# Fitting a nanobody to an Spx/MgsR family protein

A site that mixes a helix, a strand and loops poses a chemical problem: a binder must cover nonpolar surface while finding partners for the polar groups it shields from water. Here that site belongs to a bacterial Spx/MgsR family RNA polymerase-binding regulatory protein. All structures and effects on binding below are computed predictions, not measurements.

Target sequence: MALTVYGIPTCGTCKKACQWLDSHGIAYSFVNTKLNPPNRETIADWVNTLGAKPMRNTSGQSYRALGDEKKTWTDDQWIDAFAADAMLLKRPLWVKDSQAVLVGFRASDDELKVALG

Starting nanobody: QVQLVETGGGLVQTGGSLRLSCKASGRTFSIHYIGWFRQAPGKERDFVAKINLKSGSTTYADSVKGRFTISRDNASNMVYLLMNNLKPEDTAVYYCAADLAIYEGSTRAEEYFYWGQGTQVTVSS

Numbering is sequential along each chain and follows no antibody scheme. Mutations are always in the binder, and each round starts from the parent, the best design so far.

## CDR3 and CDR1 across the helix and strand

Q: In round 1, Leu100 rests on target Cys18, and Phe113 on target Pro9, Lys15, Cys18 and Phe30. True or false: p.Leu100Tyr with p.Phe113Trp would favor predicted binding.

A: False; the pair is predicted to disfavor binding, so the parent stays. No reliable binding arrangement emerges. The larger side chains may crowd each other near target Cys18.

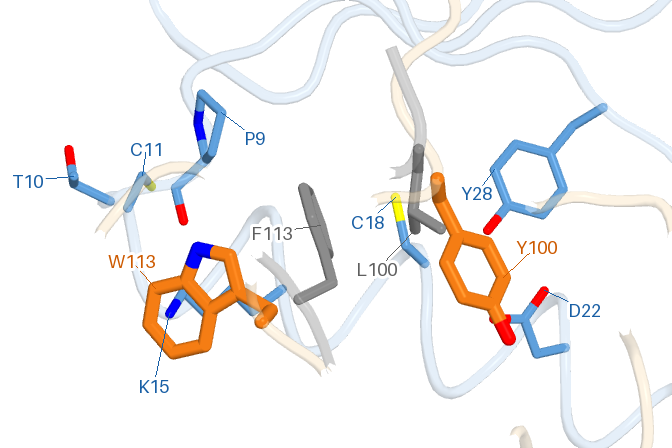
Mutations p.Leu100Tyr and p.Phe113Trp are overlaid on the parent, with old side chains gray, new ones orange, and target residues, including Pro9 and Cys18, blue. In every panel, a dashed line is a polar contact in that particular model; only those that persist from model to model count as bonds in the text.

Q: In round 2, Phe29 contacts target Gly25, Ile26 and Ala27. Ile102 lies against target Ser29 and Val31, pairing backbones with target Phe30. Is p.Phe29Trp with p.Ile102Gln an upgrade?

A: No, a predicted downgrade. Its placement is uncertain, but polar glutamine may be a poor neighbor for target Val31.

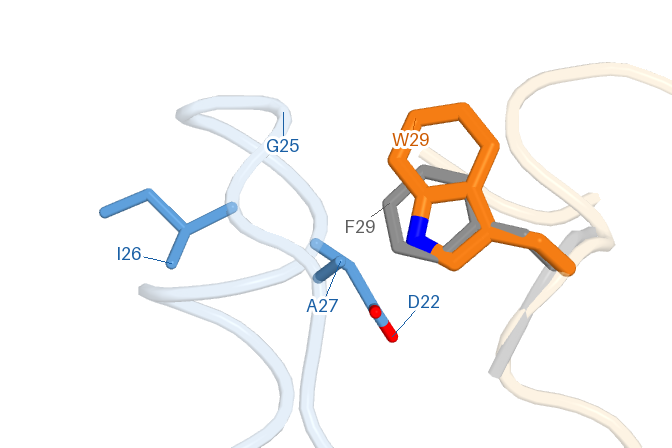
Mutation p.Phe29Trp appears beside target Gly25, Ile26 and Ala27.

Q: In round 3, Leu100 meets target Cys18, while Ala101 grazes target Phe30 and Asn32. Can I order p.Leu100Ile with p.Ala101Leu without worrying about losing binding?

A: No, predicted binding drops. The new contacts are unresolved; leucine may be too bulky beside the strand.

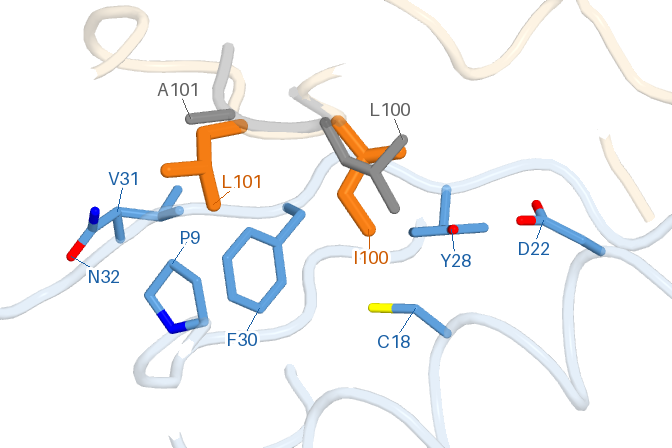
Mutations p.Leu100Ile and p.Ala101Leu are overlaid on the parent near target Cys18, Phe30 and Asn32.

## CDR3 and the target loops

Q: In round 4, Ala101 lightly touches target Phe30 and Asn32, and Ser106 skims target Leu35. Is p.Ala101Thr with p.Ser106Gly expected to enhance or reduce affinity?

A: It is expected to reduce it. No dependable complex shows why, though glycine could loosen CDR3.

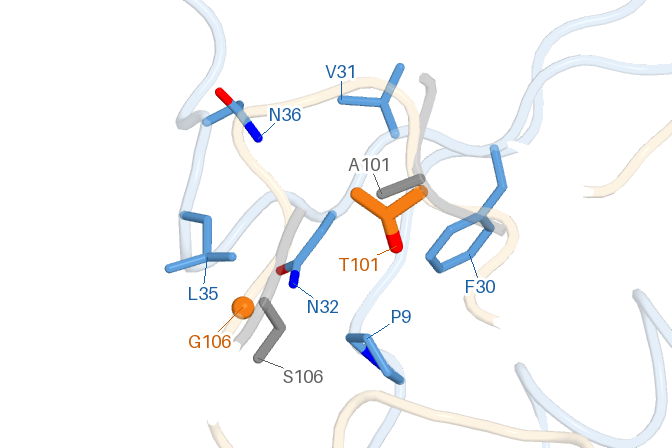
Mutations p.Ala101Thr and p.Ser106Gly are overlaid on the parent near target Phe30, Asn32 and Leu35.

Q: In round 5, Arg108 sits near the similarly charged target Lys34, and Phe113 covers target Pro9, Lys15, Cys18 and Phe30. Is p.Arg108Gly with p.Phe113Val predicted to make the nanobody bind less or more avidly?

A: Less avidly, by prediction, and without a clear placement. Losing the aromatic ring may cost more than relieving the repulsion gains.

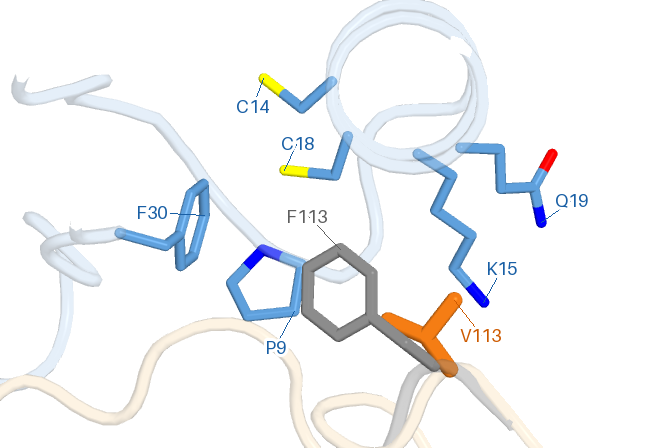
Mutation p.Phe113Val is overlaid on the parent near target Pro9, Cys18 and Phe30.

Q: In round 6, Glu104 brushes target Leu35 and Asn36, and Ser106 just reaches target Leu35. True or false: p.Glu104Phe with p.Ser106Glu would favor predicted binding.

A: False; predicted binding weakens. The variant cannot be placed reliably, and the slight original contacts do not explain the loss.

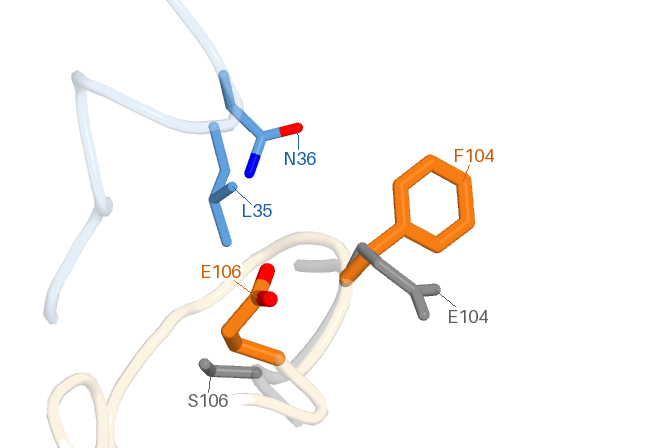
Mutations p.Glu104Phe and p.Ser106Glu appear with target Leu35 and Asn36.

Q: In round 7, Glu104 again brushes target Leu35 and Asn36, while Phe113 covers target Pro9, Lys15, Cys18 and Phe30. Is p.Glu104Lys with p.Phe113Trp an upgrade?

A: Yes, a predicted upgrade, and it becomes the parent. Lys104 lies against target Leu35 and Asn36 and makes a backbone hydrogen bond to the latter. Trp113 contacts target Cys18 and Phe30. Elsewhere, binder Arg27 loses its hydrogen bond to the target Ser23 backbone, and both it and binder Phe29 lose packing against target Gly25. The firmer hold on the loop may outweigh those losses, though neither mutation is tested alone.

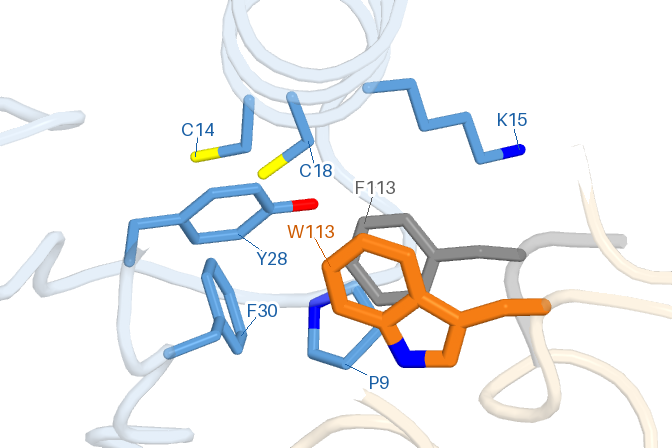
Mutation p.Phe113Trp appears among target Pro9, Lys15, Cys18 and Phe30.

## The helix end and the strand edge

Q: In round 8, Arg27 now only grazes target Asp22 and Gly25, as Leu100 does target Tyr28 and Phe30. Can I order p.Arg27Tyr with p.Leu100Tyr without worrying about losing binding?

A: Yes, predicted binding improves greatly, and both carry forward. Tyr27 rests against target Asp22, while Tyr100 only skims target Asp22, Tyr28 and Phe30. Binder Ser30 regains a hydrogen bond to target Asp22 and contact with target Tyr28, and binder Trp113 hydrogen-bonds to the target Pro9 backbone. In exchange, binder Lys104 loses packing against target Asn36, and binder Tyr114 its bond to target Asp22.

The tyrosines may reseat the whole interface. Since Tyr100 with Trp113 fares worse in round 1, their value apparently depends on the residues at binder positions 27 or 104.

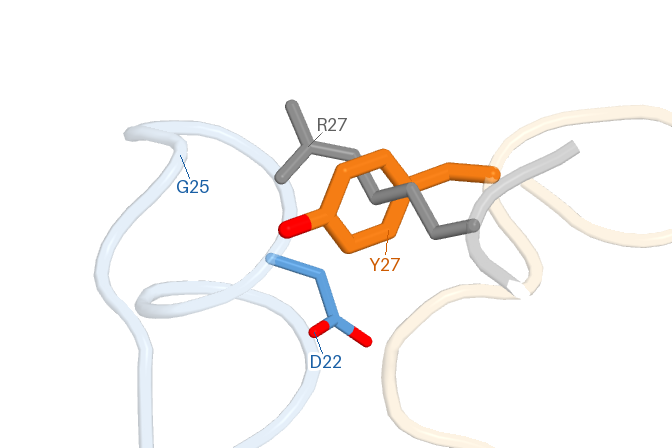
Mutation p.Arg27Tyr appears beside target Asp22 and Gly25.

Q: In round 9, Ala101 lies against target Phe30. Ile102 pairs backbones with that residue and contacts target Ser29 and Val31. Is p.Ala101Ser with p.Ile102Val expected to enhance or reduce affinity?

A: It is expected to enhance it, making this the new parent. Ser101 hydrogen-bonds to the target Asn32 backbone. Val102 keeps isoleucine's contacts and adds a backbone hydrogen bond to target Asn36. A small hydroxyl and a shorter branched side chain probably let CDR3 fit the strand more closely.

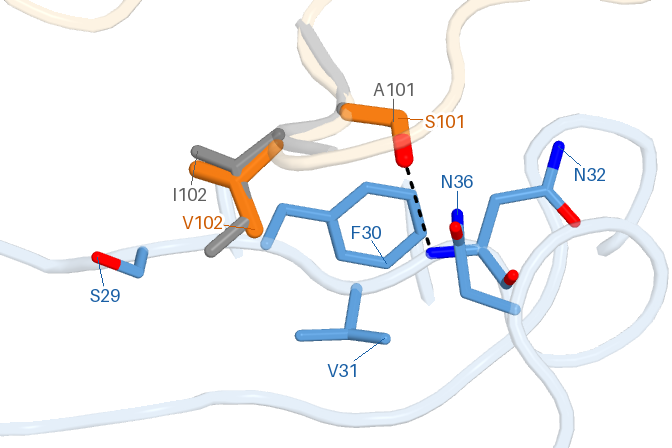
Mutations p.Ala101Ser and p.Ile102Val appear with target Ser29 through Asn32 and Asn36.

## Aromatic side chains around the helix

Q: In round 10, Tyr27 rests on target Asp22, and Tyr114 hydrogen-bonds to target Gln19. Is the variant carrying p.Tyr27Asp and p.Tyr114Phe predicted to bind less or more avidly than the parent?

A: Far less avidly, by prediction. No trustworthy complex results. Aspartate may repel target Asp22, and phenylalanine lacks a hydroxyl to offer target Gln19.

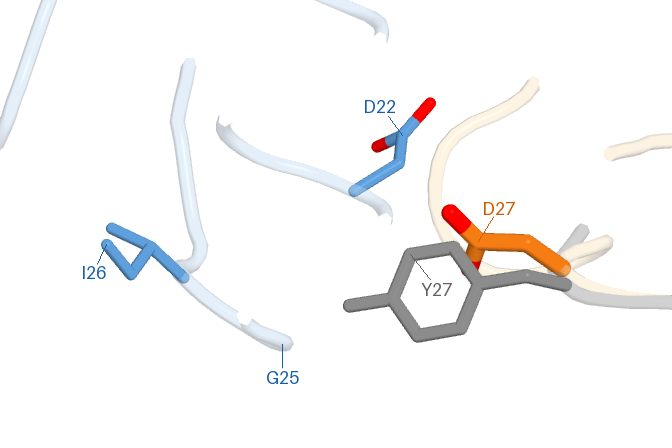
Mutation p.Tyr27Asp is overlaid on the parent near target Asp22, Gly25 and Ile26.

Q: In round 11, Val102 contacts target Ser29 and Val31, with backbone bonds to target Phe30 and Asn36. Trp113 covers target Pro9, Cys14, Lys15, Cys18 and Phe30, and bonds to that proline's backbone. True or false: p.Val102Asn with p.Trp113Phe would favor predicted binding.

A: False; predicted binding falls sharply. The geometry is uncertain, but phenylalanine lacks tryptophan's ring NH, and asparagine may replace valine's nonpolar contact poorly.

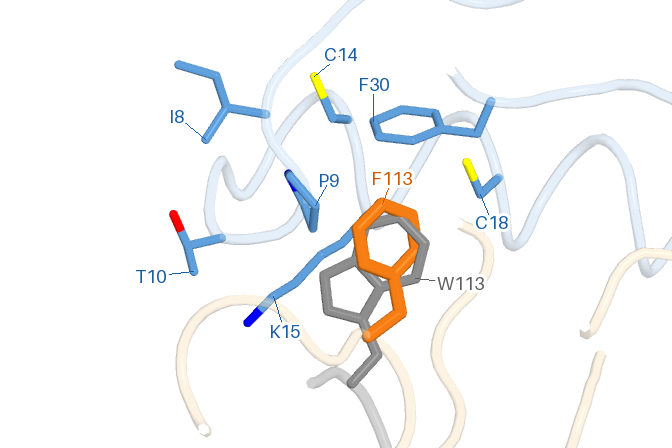
Mutation p.Trp113Phe appears among target Pro9, Cys14, Cys18 and Phe30.

Q: In round 12, Tyr103 lies against target Val31 and Asn36, while Trp113 sits between target Pro9, Phe30 and the helix. Is p.Tyr103Gln with p.Trp113Lys an upgrade?

A: No, a large predicted downgrade, with no convincing placement. Removing both rings probably sacrifices packing and may put a charge near target Lys15.

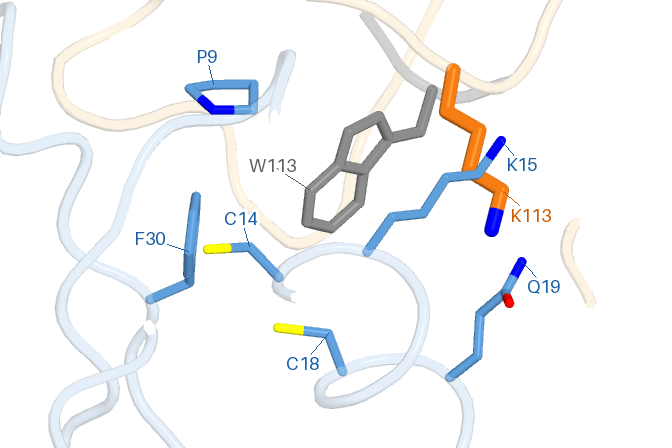
Mutation p.Trp113Lys is overlaid on the parent near target Pro9, Lys15 and Phe30.

Q: In round 13, Tyr27 contacts target Asp22, and Ser106 skims target Leu35. Can I order p.Tyr27Gln with p.Ser106Pro without worrying about losing binding?

A: No, predicted binding drops steeply. The new contacts are unresolved. Glutamine may not substitute for a flat ring, or proline may distort CDR3.

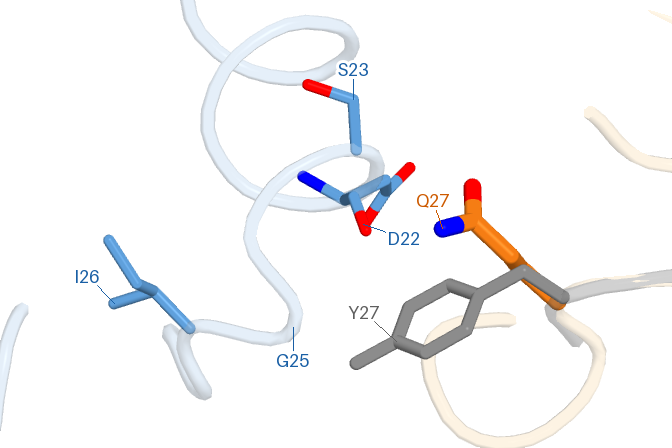
Mutation p.Tyr27Gln is overlaid on the parent near target Asp22, Ser23 and Gly25.

## CDR3 along the strand

Q: In round 14, Tyr100 grazes target Asp22, Tyr28 and Phe30. Val102 contacts target Ser29 and Val31 and bonds to target Phe30 and Asn36. Is p.Tyr100Leu with p.Val102Ile expected to enhance or reduce affinity?

A: It is expected to reduce it greatly. Leu100 lightly touches target Cys18, Tyr28 and Phe30. Ile102 keeps the strand contacts but lacks the bond to target Asn36. Binder Trp113 loses its bond to target Pro9, binder Tyr114 switches from target Gln19 to Asp22, and binder Tyr27 gains a bond to the target Ile26 backbone. These scattered changes suggest that the pair influences how the whole nanobody sits.

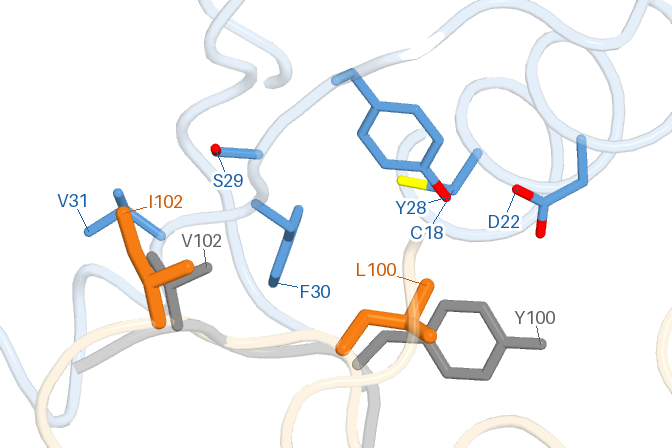
Mutations p.Tyr100Leu and p.Val102Ile appear with target Cys18, Tyr28, Phe30 and Val31.

Q: In round 15, Val102 lies along target Ser29 through Val31, and Glu110 touches target Thr10. Is the variant carrying p.Val102Ser and p.Glu110His predicted to bind less or more avidly?

A: Much less avidly in the model, which offers no reliable arrangement. Serine may give the strand too little nonpolar surface, though histidine could also contribute.

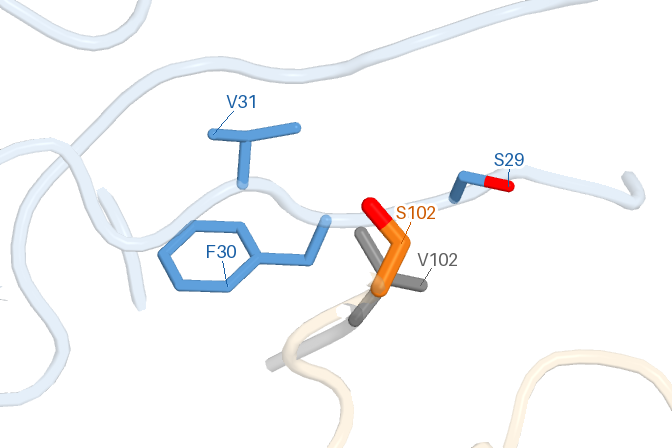
Mutation p.Val102Ser appears beside target Ser29, Phe30 and Val31.

Q: In round 16, Ser101 bonds to the target Asn32 backbone, and Tyr103 rests on target Val31 and Asn36. True or false: p.Ser101Trp with p.Tyr103Leu would favor predicted binding.

A: False; the pair is predicted to disfavor binding strongly. Its placement is doubtful, but tryptophan probably overfills serine's space, and leucine offers less surface than tyrosine.

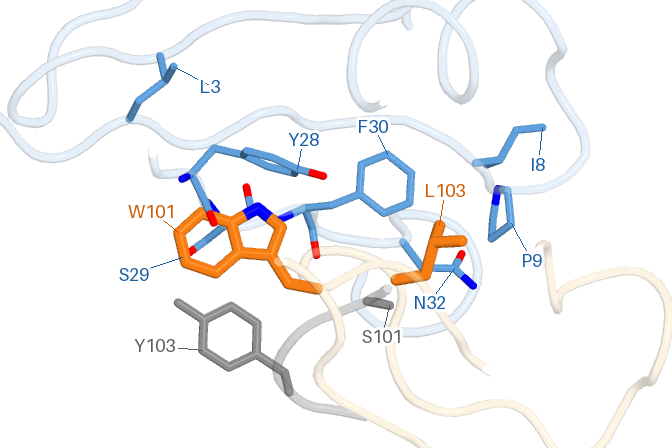
Mutations p.Ser101Trp and p.Tyr103Leu are overlaid on the parent near target Pro9, Phe30 and Asn32.

## The whole interface

The best design comes from round 9 and is predicted to bind far better than the start. It carries p.Arg27Tyr, p.Leu100Tyr, p.Ala101Ser, p.Ile102Val, p.Glu104Lys and p.Phe113Trp, and its interface is modelled with confidence.

Final sequence: QVQLVETGGGLVQTGGSLRLSCKASGYTFSIHYIGWFRQAPGKERDFVAKINLKSGSTTYADSVKGRFTISRDNASNMVYLLMNNLKPEDTAVYYCAADYSVYKGSTRAEEYWYWGQGTQVTVSS

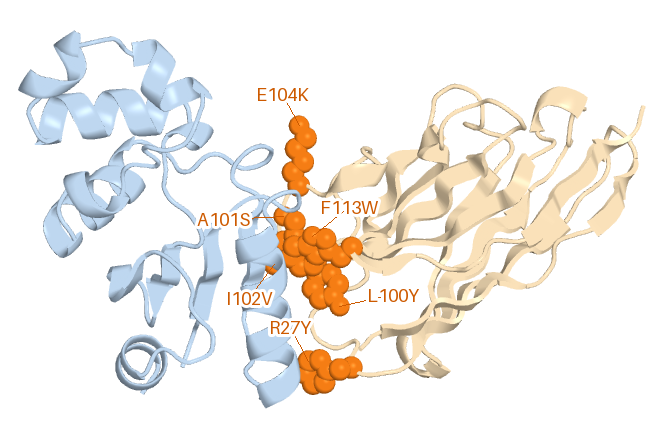
The final complex shows the target in pale blue and the binder in pale orange, with side chains that differ from the start as orange spheres.

Because every round pairs mutations, preferences at single positions are inferences. Along the target strand and adjoining loop, the predictions favor a binder with small, polar Ser101, compact, nonpolar Val102 and aromatic Tyr103, followed by Lys104 reaching target Leu35 and Asn36. Backbone pairing with target Phe30 appears to anchor this stretch.

Near the helix, they favor binder Trp113, whose broad ring both packs and bonds to target Pro9, together with Tyr27 against target Asp22 and Tyr100 in a seemingly indirect role. Binder Ser30, Glu111 and Tyr114 supply hydrogen bonds to target Asp22, Asn32 and Gln19, respectively.

The predictions disfavor combinations that put bulk at binder position 101, polar side chains at 102, aspartate or glutamine at 27, or nonaromatic residues at 103 or 113.